# Editing a nanobody against a tRNA-binding domain

The target is the tRNA-binding domain of the phenylalanine–tRNA ligase beta subunit from Mycobacterium bovis. The site lies mostly on beta strands and mixes charged, polar and nonpolar side chains.

Target sequence: GPVDGPVTVGRVADIEELTGYKKPIRACAVDIGDRQYREIICGATNFAVGDLVVVALPGATLPGGFTISARKAYGRNSDGMICSAAELNLGADHSGILVLPPGAAEPGADGA

Starting nanobody (VHH): QVQLQESGGGLVQAGGSLRLSCAASERYLSRLTIGWFRQAPGREREFLAQIKLVFGSTYYAESVKDRTTISRDNAKNTVYLEMNNLNADDTGIYFCAAANLGGTVDPSKYNYWGQGTQVTVSS

Co-folded model of the target and the binder:
């Protein structure tokens, strides 16, 4: 399918602003339902602690064949990507990440 | 449930340094914050430093930040506390502790505690 590998619902558990950059850059701790937090670096600002988001973990392939890897970003390790609706091929919105309605799913649910 | 064990205490001369270890019975969960506290006889536990494991970010009590470092070694599943320029006021029992919700200077926010290790600073 157009989405392969670990794409899962997560809950934003903590956010740290990374200072010294020209644009907003945040380190996000995301709970993916396994009692572990993943650190994911994200430039979007349209979400807050407590929000439900869709996370593509290393090894996931998104629509268009884009494969997610763990990588360094802004001096931090980023263990995945928080996806926009456009990246999931659910719409044209690239202005921020996709925030799911409260109660739409639990952390760890299939995000595709 | 994590069990914590401190080591590295003992007798240290004034002006010297300490390096304490906090080992866990199982791999540290990345959602934990690990803190170090100390307690002199007849006094309340005093916060020294913490590290949020998911971010590696650290926070120090103002009174010790100039001479204290908290760090971790993921391969050894161990968190360390180093403190330099010790004096008699540094004598006490040193504890490591873990919080699920991001610790603070408040010991009541930490859910798991080690048994403590004695540090005695002699002149």
């Amino acid at each position: 399918g157009p989405v392969d590998g670990p794409v899962t619902v997560g809950r934003v558990a903590d956010i740290e602003e990374l200072t010294g950059y020209k644009k907003p850059i945040r380190a996000c701790a995301v709970d993916i339902g396994d009692r572990q937090y993943r650190e994911i670096i994200c430039g979007a600002t349209n979400f807050a602690v407590g929000d439900l988001v869709v996370v593509a973990l290393p090894g996931a392939t998104l629509p268009g064949g884009f494969t997610i890897s763990a990588r360094k970003a802004y001096g931090r390790n980023s263990d995945g990507m928080i996806c926009s609706a456009a990246e999931l091929n659910l719409g044209a919105d690239h202005s921020g990440i996709l925030v799911l309605p409260p109660g739409a799913a639990e952390p760890g649910a299939d995000g595709a | 449930q994590v069990q914590l064990q401190e080591s590295g205490g003992g007798l240290v001369q004034a002006g010297g340094s300490l390096r304490l270890s906090c080992a866990a019975s199982e791999r540290y969960l990345s959602r934990l914050t690990i803190g170090w506290f100390r307690q002199a006889p007849g006094r309340e536990r005093e916060f020294l430093a913490q590290i949020k494991l998911v971010f590696g970010s650290t926070y120090y009590a103002e009174s010790v930040k100039d001479r204290t470092t908290i760090s971790r070694d993921n391969a050894k599943n161990t968190v360390y506390l180093e403190m330099n320029n010790l004096n008699a006021d540094d004598t006490g029992i040193y504890f490591c502790a873990a919080a699920n919700l991001g610790g603070t200077v408040d010991p009541s926010k930490y859910n798991y505690w080690g048994q403590g290790t004695q540090v005695t600073v002699s002149s």

The site comprises target strand residues D14, E16, A27, C28, A29, Q36, Y37, R38, E39 and R76, plus loop residue R35. Numbering is sequential along each chain, with no antibody scheme.

All structures and changes in binding described here are computed rather than measured. Each variant is compared with its parent sequence, the best design so far. Edits are always in the binder, within its loops CDR1, CDR2 and CDR3.

## F55P and S57G

In CDR2, F55 rests against target D14, E16, A27, C28, A29 and E39, and its backbone hydrogen-bonds to R76. Nearby S57 hydrogen-bonds to target E16. What happens with proline and glycine in their places?

Predicted affinity is far lower, and no reliable bound arrangement emerges. Losing the aromatic ring, losing the hydroxyl or reshaping the loop could each contribute.

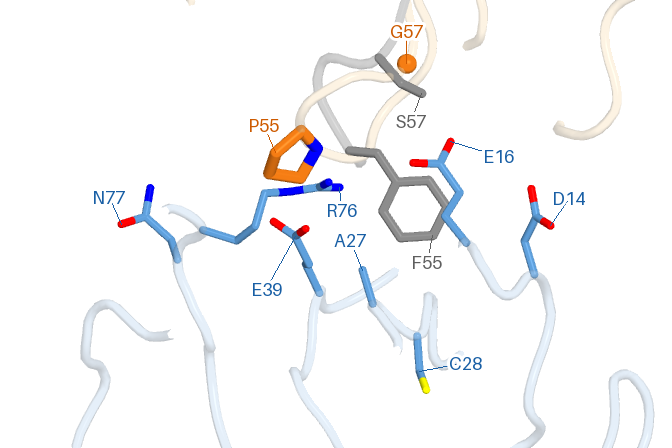
F55P and S57G on the parent's pose near target D14, E16 and R76, with old side chains gray, new ones orange and target residues blue. The close-ups each come from a single predicted structure, whose polar contacts are dashed; the text goes by what most predictions agree on, which may be fewer bonds.

## Y28D and V105T

Y28 in CDR1 grazes target Q36, while V105 in CDR3 has no lasting contact. How do aspartate and threonine fare here?

The modelled interaction gets much weaker, and the binder's placement becomes uncertain. The sparse original contacts do not explain so large a loss.

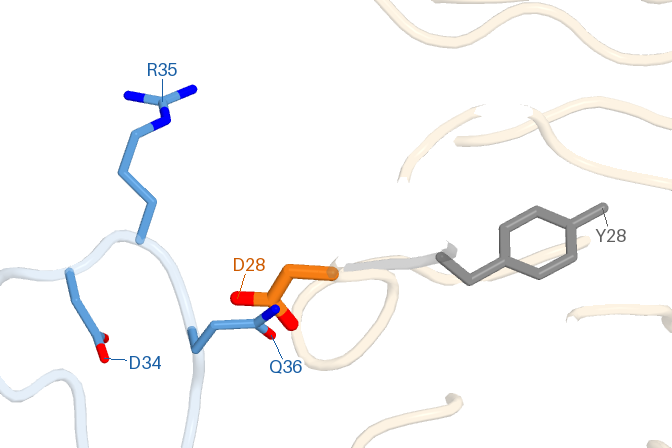
Y28D on the parent's pose, beside target D34, R35 and Q36.

## R31M and S57D

R31 in CDR1 lies against target Y37, close to the like charge of target R35. What if it becomes methionine while S57, the partner of target E16, becomes aspartate?

The pair is expected to reduce affinity sharply, with no dependable pose. Aspartate may repel E16, outweighing any relief from removing the positive charge, but the two effects are not separated.

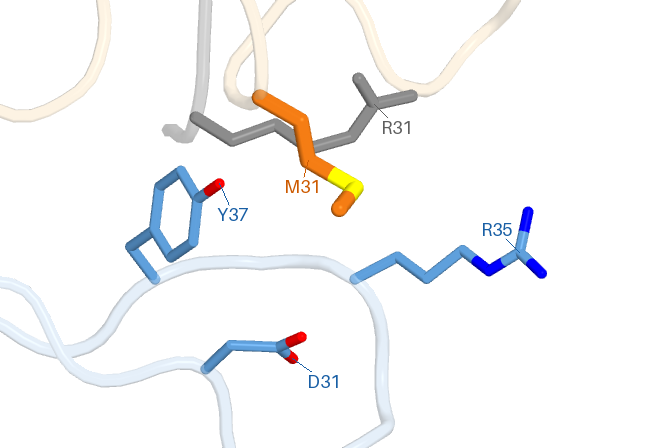
R31M with target D31, R35 and Y37.

## F55W

F55 covers target A27, C28 and A29 and their acidic neighbours. Does the larger tryptophan suit this patch?

Predicted affinity is much lower, and the binder finds no convincing placement. This edit stands alone, suggesting that the double ring fits poorly where phenylalanine sits.

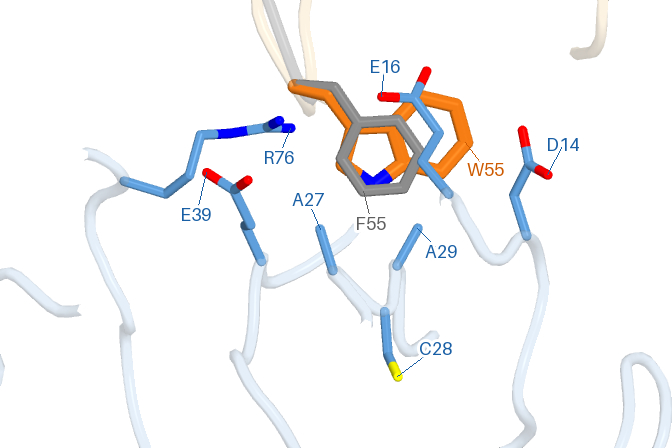
F55W on the parent's pose, with target A27, C28, A29 and E39.

## V105T

V105 makes no regular contact with the target. What does the similarly shaped but polar threonine do by itself?

Predicted affinity is about the same, and the parent sequence stays. T105 also lacks a target partner. The earlier loss therefore seems to involve Y28D, alone or in that combination.

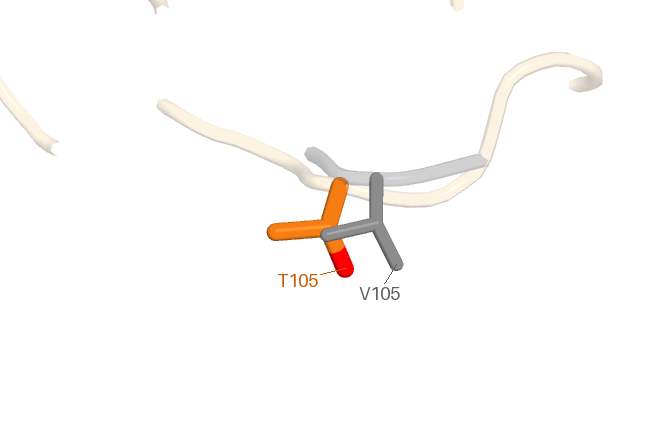
V105T, with no target residue near enough to draw.

## V54Y and S57V

V54 in CDR2 nestles among target A29, Y37 and E39, and S57 bonds to target E16. How does the interface respond to tyrosine at 54 and valine at 57?

The modelled interaction gets far weaker, leaving no trustworthy contacts to inspect. Tyrosine may crowd its neighbours, and valine has no hydroxyl to offer E16.

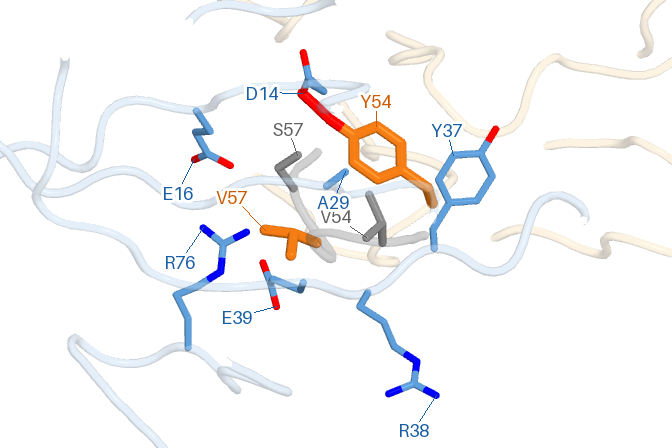
V54Y and S57V with target E16, A29, Y37 and E39.

## K52R and S57T

K52 in CDR2 forms a salt bridge with target D14, alongside the bond from S57 to target E16. Can arginine and threonine, which keep the charge and the hydroxyl, fill these roles?

Together they are expected to reduce affinity greatly, and the pose is unresolved. Both add bulk, so geometry may matter as much as chemical class at one or both positions.

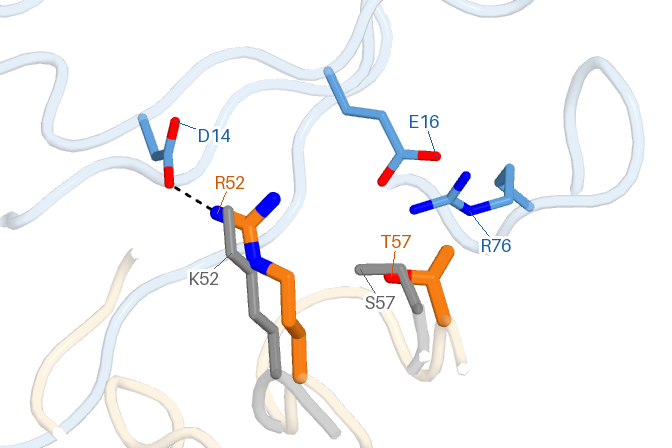
K52R and S57T with target D14, E16 and R76.

## R31L and F55W

R31 touches target Y37 near R35, and F55 covers the patch around target C28. What comes of pairing leucine at 31 with tryptophan at 55?

Predicted affinity is far lower, with no settled binding mode. F55W causes a large loss alone and could account for this one, leaving the effect of leucine unknown.

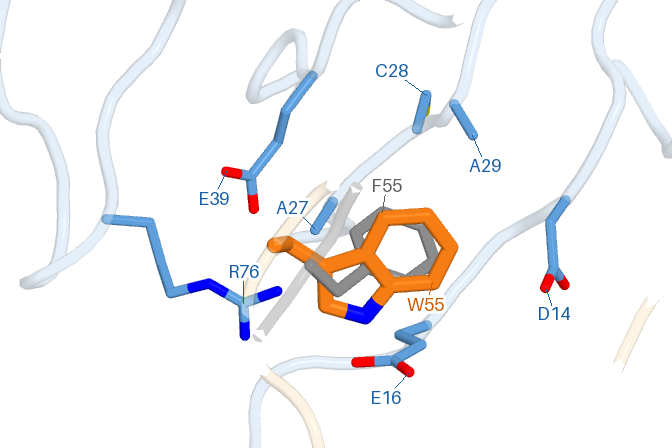
F55W on the parent's pose, near target D14, E16, C28 and R76.

## D106E

D106 in CDR3 has no consistent target partner. Does lengthening it to glutamate matter?

The modelled interaction is essentially unchanged, and the edit is not kept. E106 retains the charge and gains no contact, so the target probably meets much the same surface.

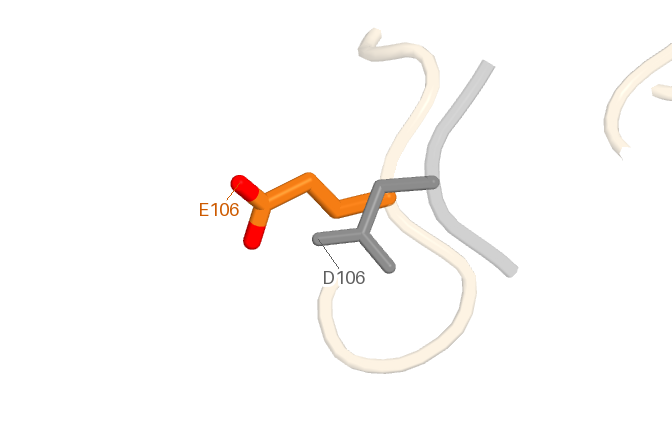
D106E, with no target residue close enough to show.

## L29R and F55Y

L29 in CDR1 brushes target R35 and Q36, while F55 lies over target A27, C28 and A29. What do arginine at 29 and tyrosine at 55 bring?

Predicted affinity is lower. Y55 keeps the packing, extends it to target R76, and hydrogen-bonds to target D14 and the backbones of D14, A27 and A29. Binder R29, however, sits near positive target R35. Repulsion there, or the cost of burying the tyrosine hydroxyl, may outweigh the new bonds.

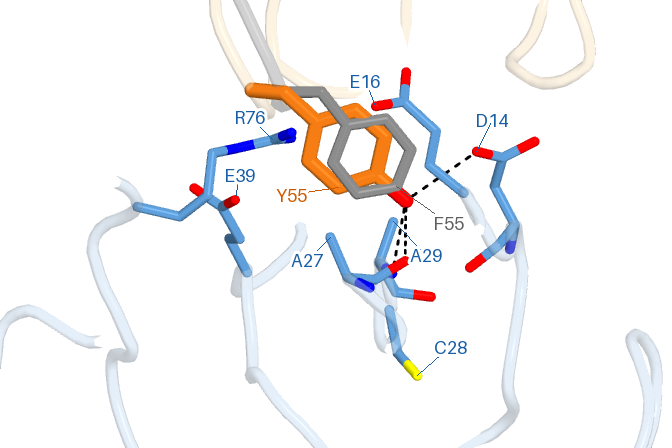
F55Y with target D14, A27, A29 and R76.

## G102S

G102 in CDR3 does not steadily touch the target. What changes when it gains a serine side chain?

Predicted affinity holds roughly level, so glycine stays. S102 finds no partner either, and the loop appears to tolerate the small addition.

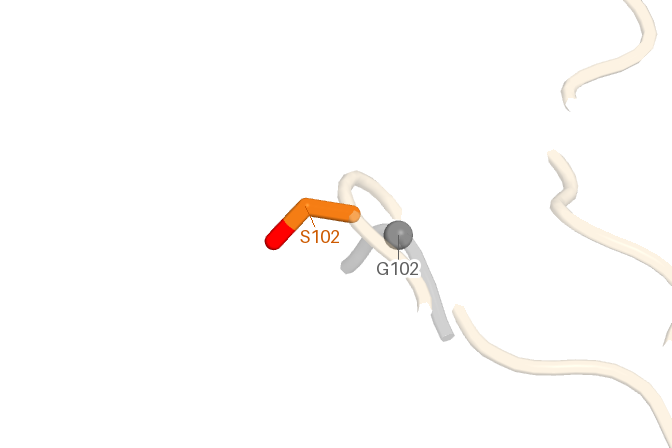
G102S, with no target residue within drawing range.

## F55K

Target D14, E16 and E39 are among the residues touching F55. Could a positive lysine serve among these acids?

The modelled interaction gets much weaker, and no clear pose remains. A flexible, charged chain probably cannot replace a flat ring over target A27, C28 and A29, even with opposite charges nearby.

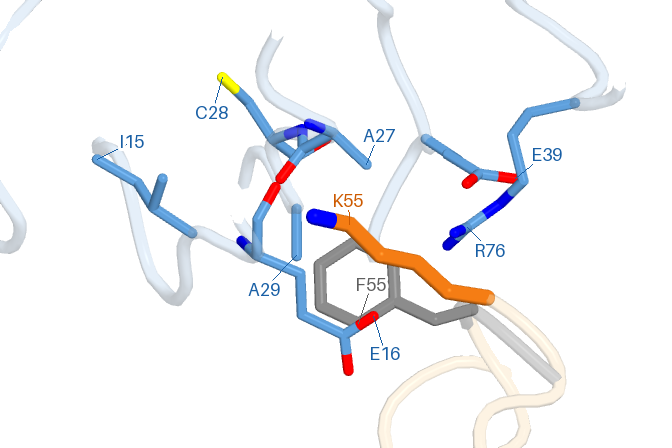
F55K on the parent's pose, with target E16, A27, C28, A29 and E39.

## L53I

L53 sits between binder K52 and V54 but has no stable target contact of its own. What does its isomer isoleucine do?

The edit is expected to enhance affinity, and this variant becomes the parent sequence. I53 makes no regular contact either, so contacts do not explain the gain. Branching closer to the backbone might steady CDR2.

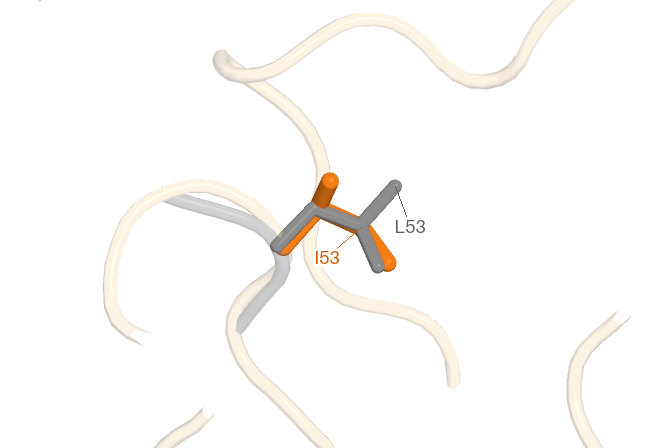
L53I, with no target residue near enough to include.

## Y28D and G103N

In the new parent sequence, neither Y28 in CDR1 nor G103 in CDR3 holds a target contact. How do aspartate at 28 and asparagine at 103 fare?

Predicted affinity is higher, and both edits are carried forward. D28 only skims target Q36, and N103 has no lasting partner. Elsewhere, binder R31 gains packing against target R35 and binder V54 against target R38, while binder S30 loses its hydrogen bonds to Q36.

The gain may come from this reseating, though neither edit can be credited alone. Y28D earlier accompanied a large predicted loss, so its effect may depend on the surrounding sequence.

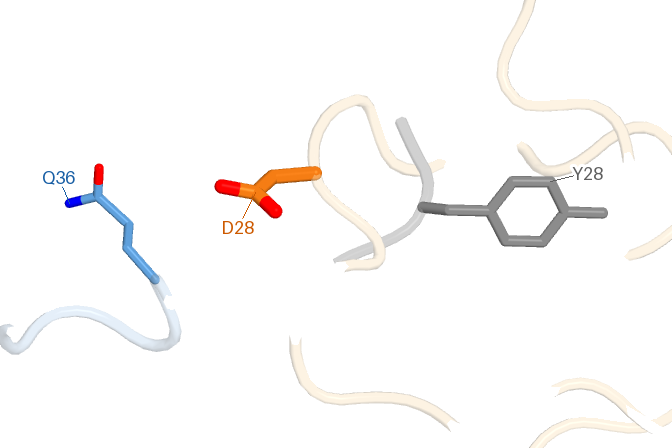
Y28D beside target Q36, with the earlier binder overlaid on the variant's pose.

## A99Q

A99 in CDR3 has no persistent target contact. Does the longer, polar glutamine make a difference?

The modelled interaction stays about as strong, and the parent sequence is retained. Q99 gains no contact, so its extra reach apparently goes unused.

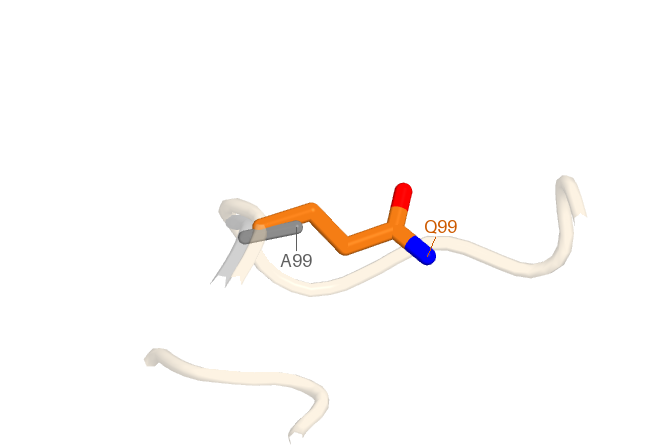
A99Q, with no target residue close enough to appear.

## R31S and F55E

R31 now leans on target R35 and Y37, and F55 still covers the patch around target C28. What follows from serine at 31 and glutamate at 55?

These edits are expected to reduce affinity severely, and the model cannot place the binder reliably. Glutamate likely repels target D14, E16 and E39, while serine may be too short to preserve the packing of arginine.

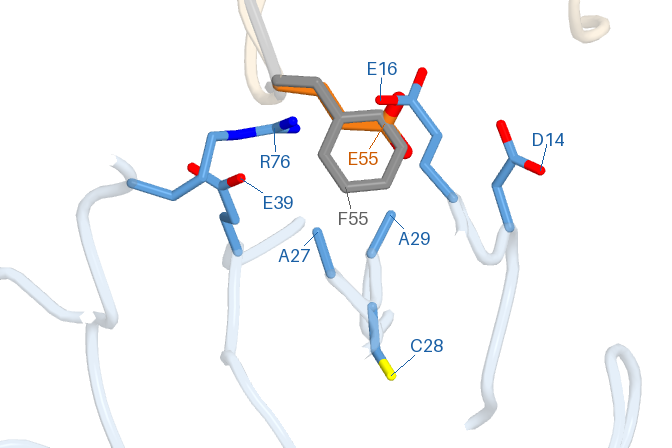
F55E on the parent's pose, among target D14, E16, C28 and E39.

## S30L and R31W

S30 in CDR1 touches target Y37 and hydrogen-bonds to its backbone, while R31 rests on target R35 and Y37. How do leucine and tryptophan suit this stretch?

Predicted affinity is much lower, with no well-defined pose. A leucine side chain cannot hydrogen-bond, and either bulky residue may hold the loop away from the target strand.

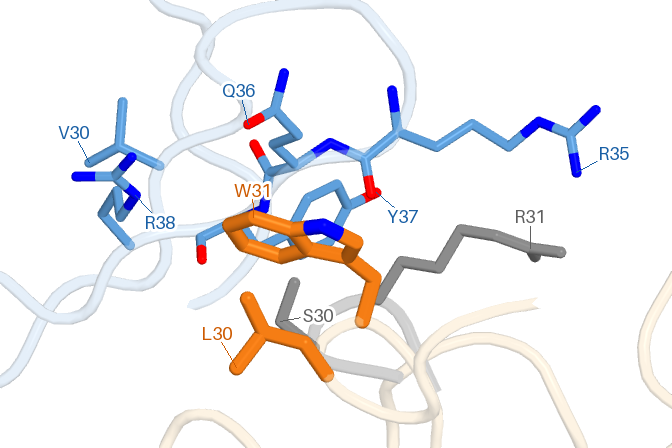
S30L and R31W on the parent's pose, with target R35, Q36, Y37 and R38.

## L53I, Y28D and G103N together

The best design overall carries these three edits, and its predicted affinity is far higher than that of the starting nanobody.

Final sequence: QVQLQESGGGLVQAGGSLRLSCAASERDLSRLTIGWFRQAPGREREFLAQIKIVFGSTYYAESVKDRTTISRDNAKNTVYLEMNNLNADDTGIYFCAAANLGNTVDPSKYNYWGQGTQVTVSS

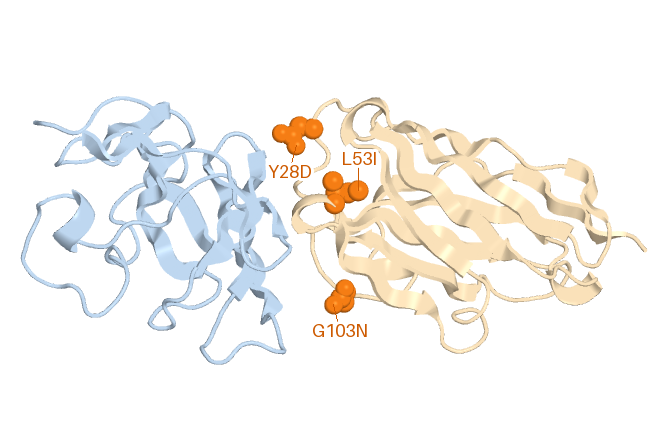
The final complex, with the target pale blue, the binder pale orange and the side chains changed by Y28D, L53I and G103N as orange spheres.

## What this target wants from a binder

In the confidently modelled final interface, CDR2 carries most of the contact. The predictions favor phenylalanine at 55 over target A27, C28 and A29, with compact, nonpolar V54 against target A29, Y37, R38 and E39. Positive K52 pairs with target D14 and E16, and the small, polar S57 bonds to E16.

In CDR1, small S30 hydrogen-bonds to the backbone of target Y37, and long R31 lies along target R35 and Y37. From CDR3, nonpolar L101 packs against target D14 and Y37. Among these binder positions only 55 is edited alone, so the other preferences are less certain.

The predictions argue against tryptophan or lysine at 55. More tentatively, they disfavor extra bulk at 30, 52, 54 or 57, acids facing the acidic patch, and more positive charge near target R35. They favor keeping the contacting side chains and varying nearby loop positions, judging each edit in the sequence that carries it.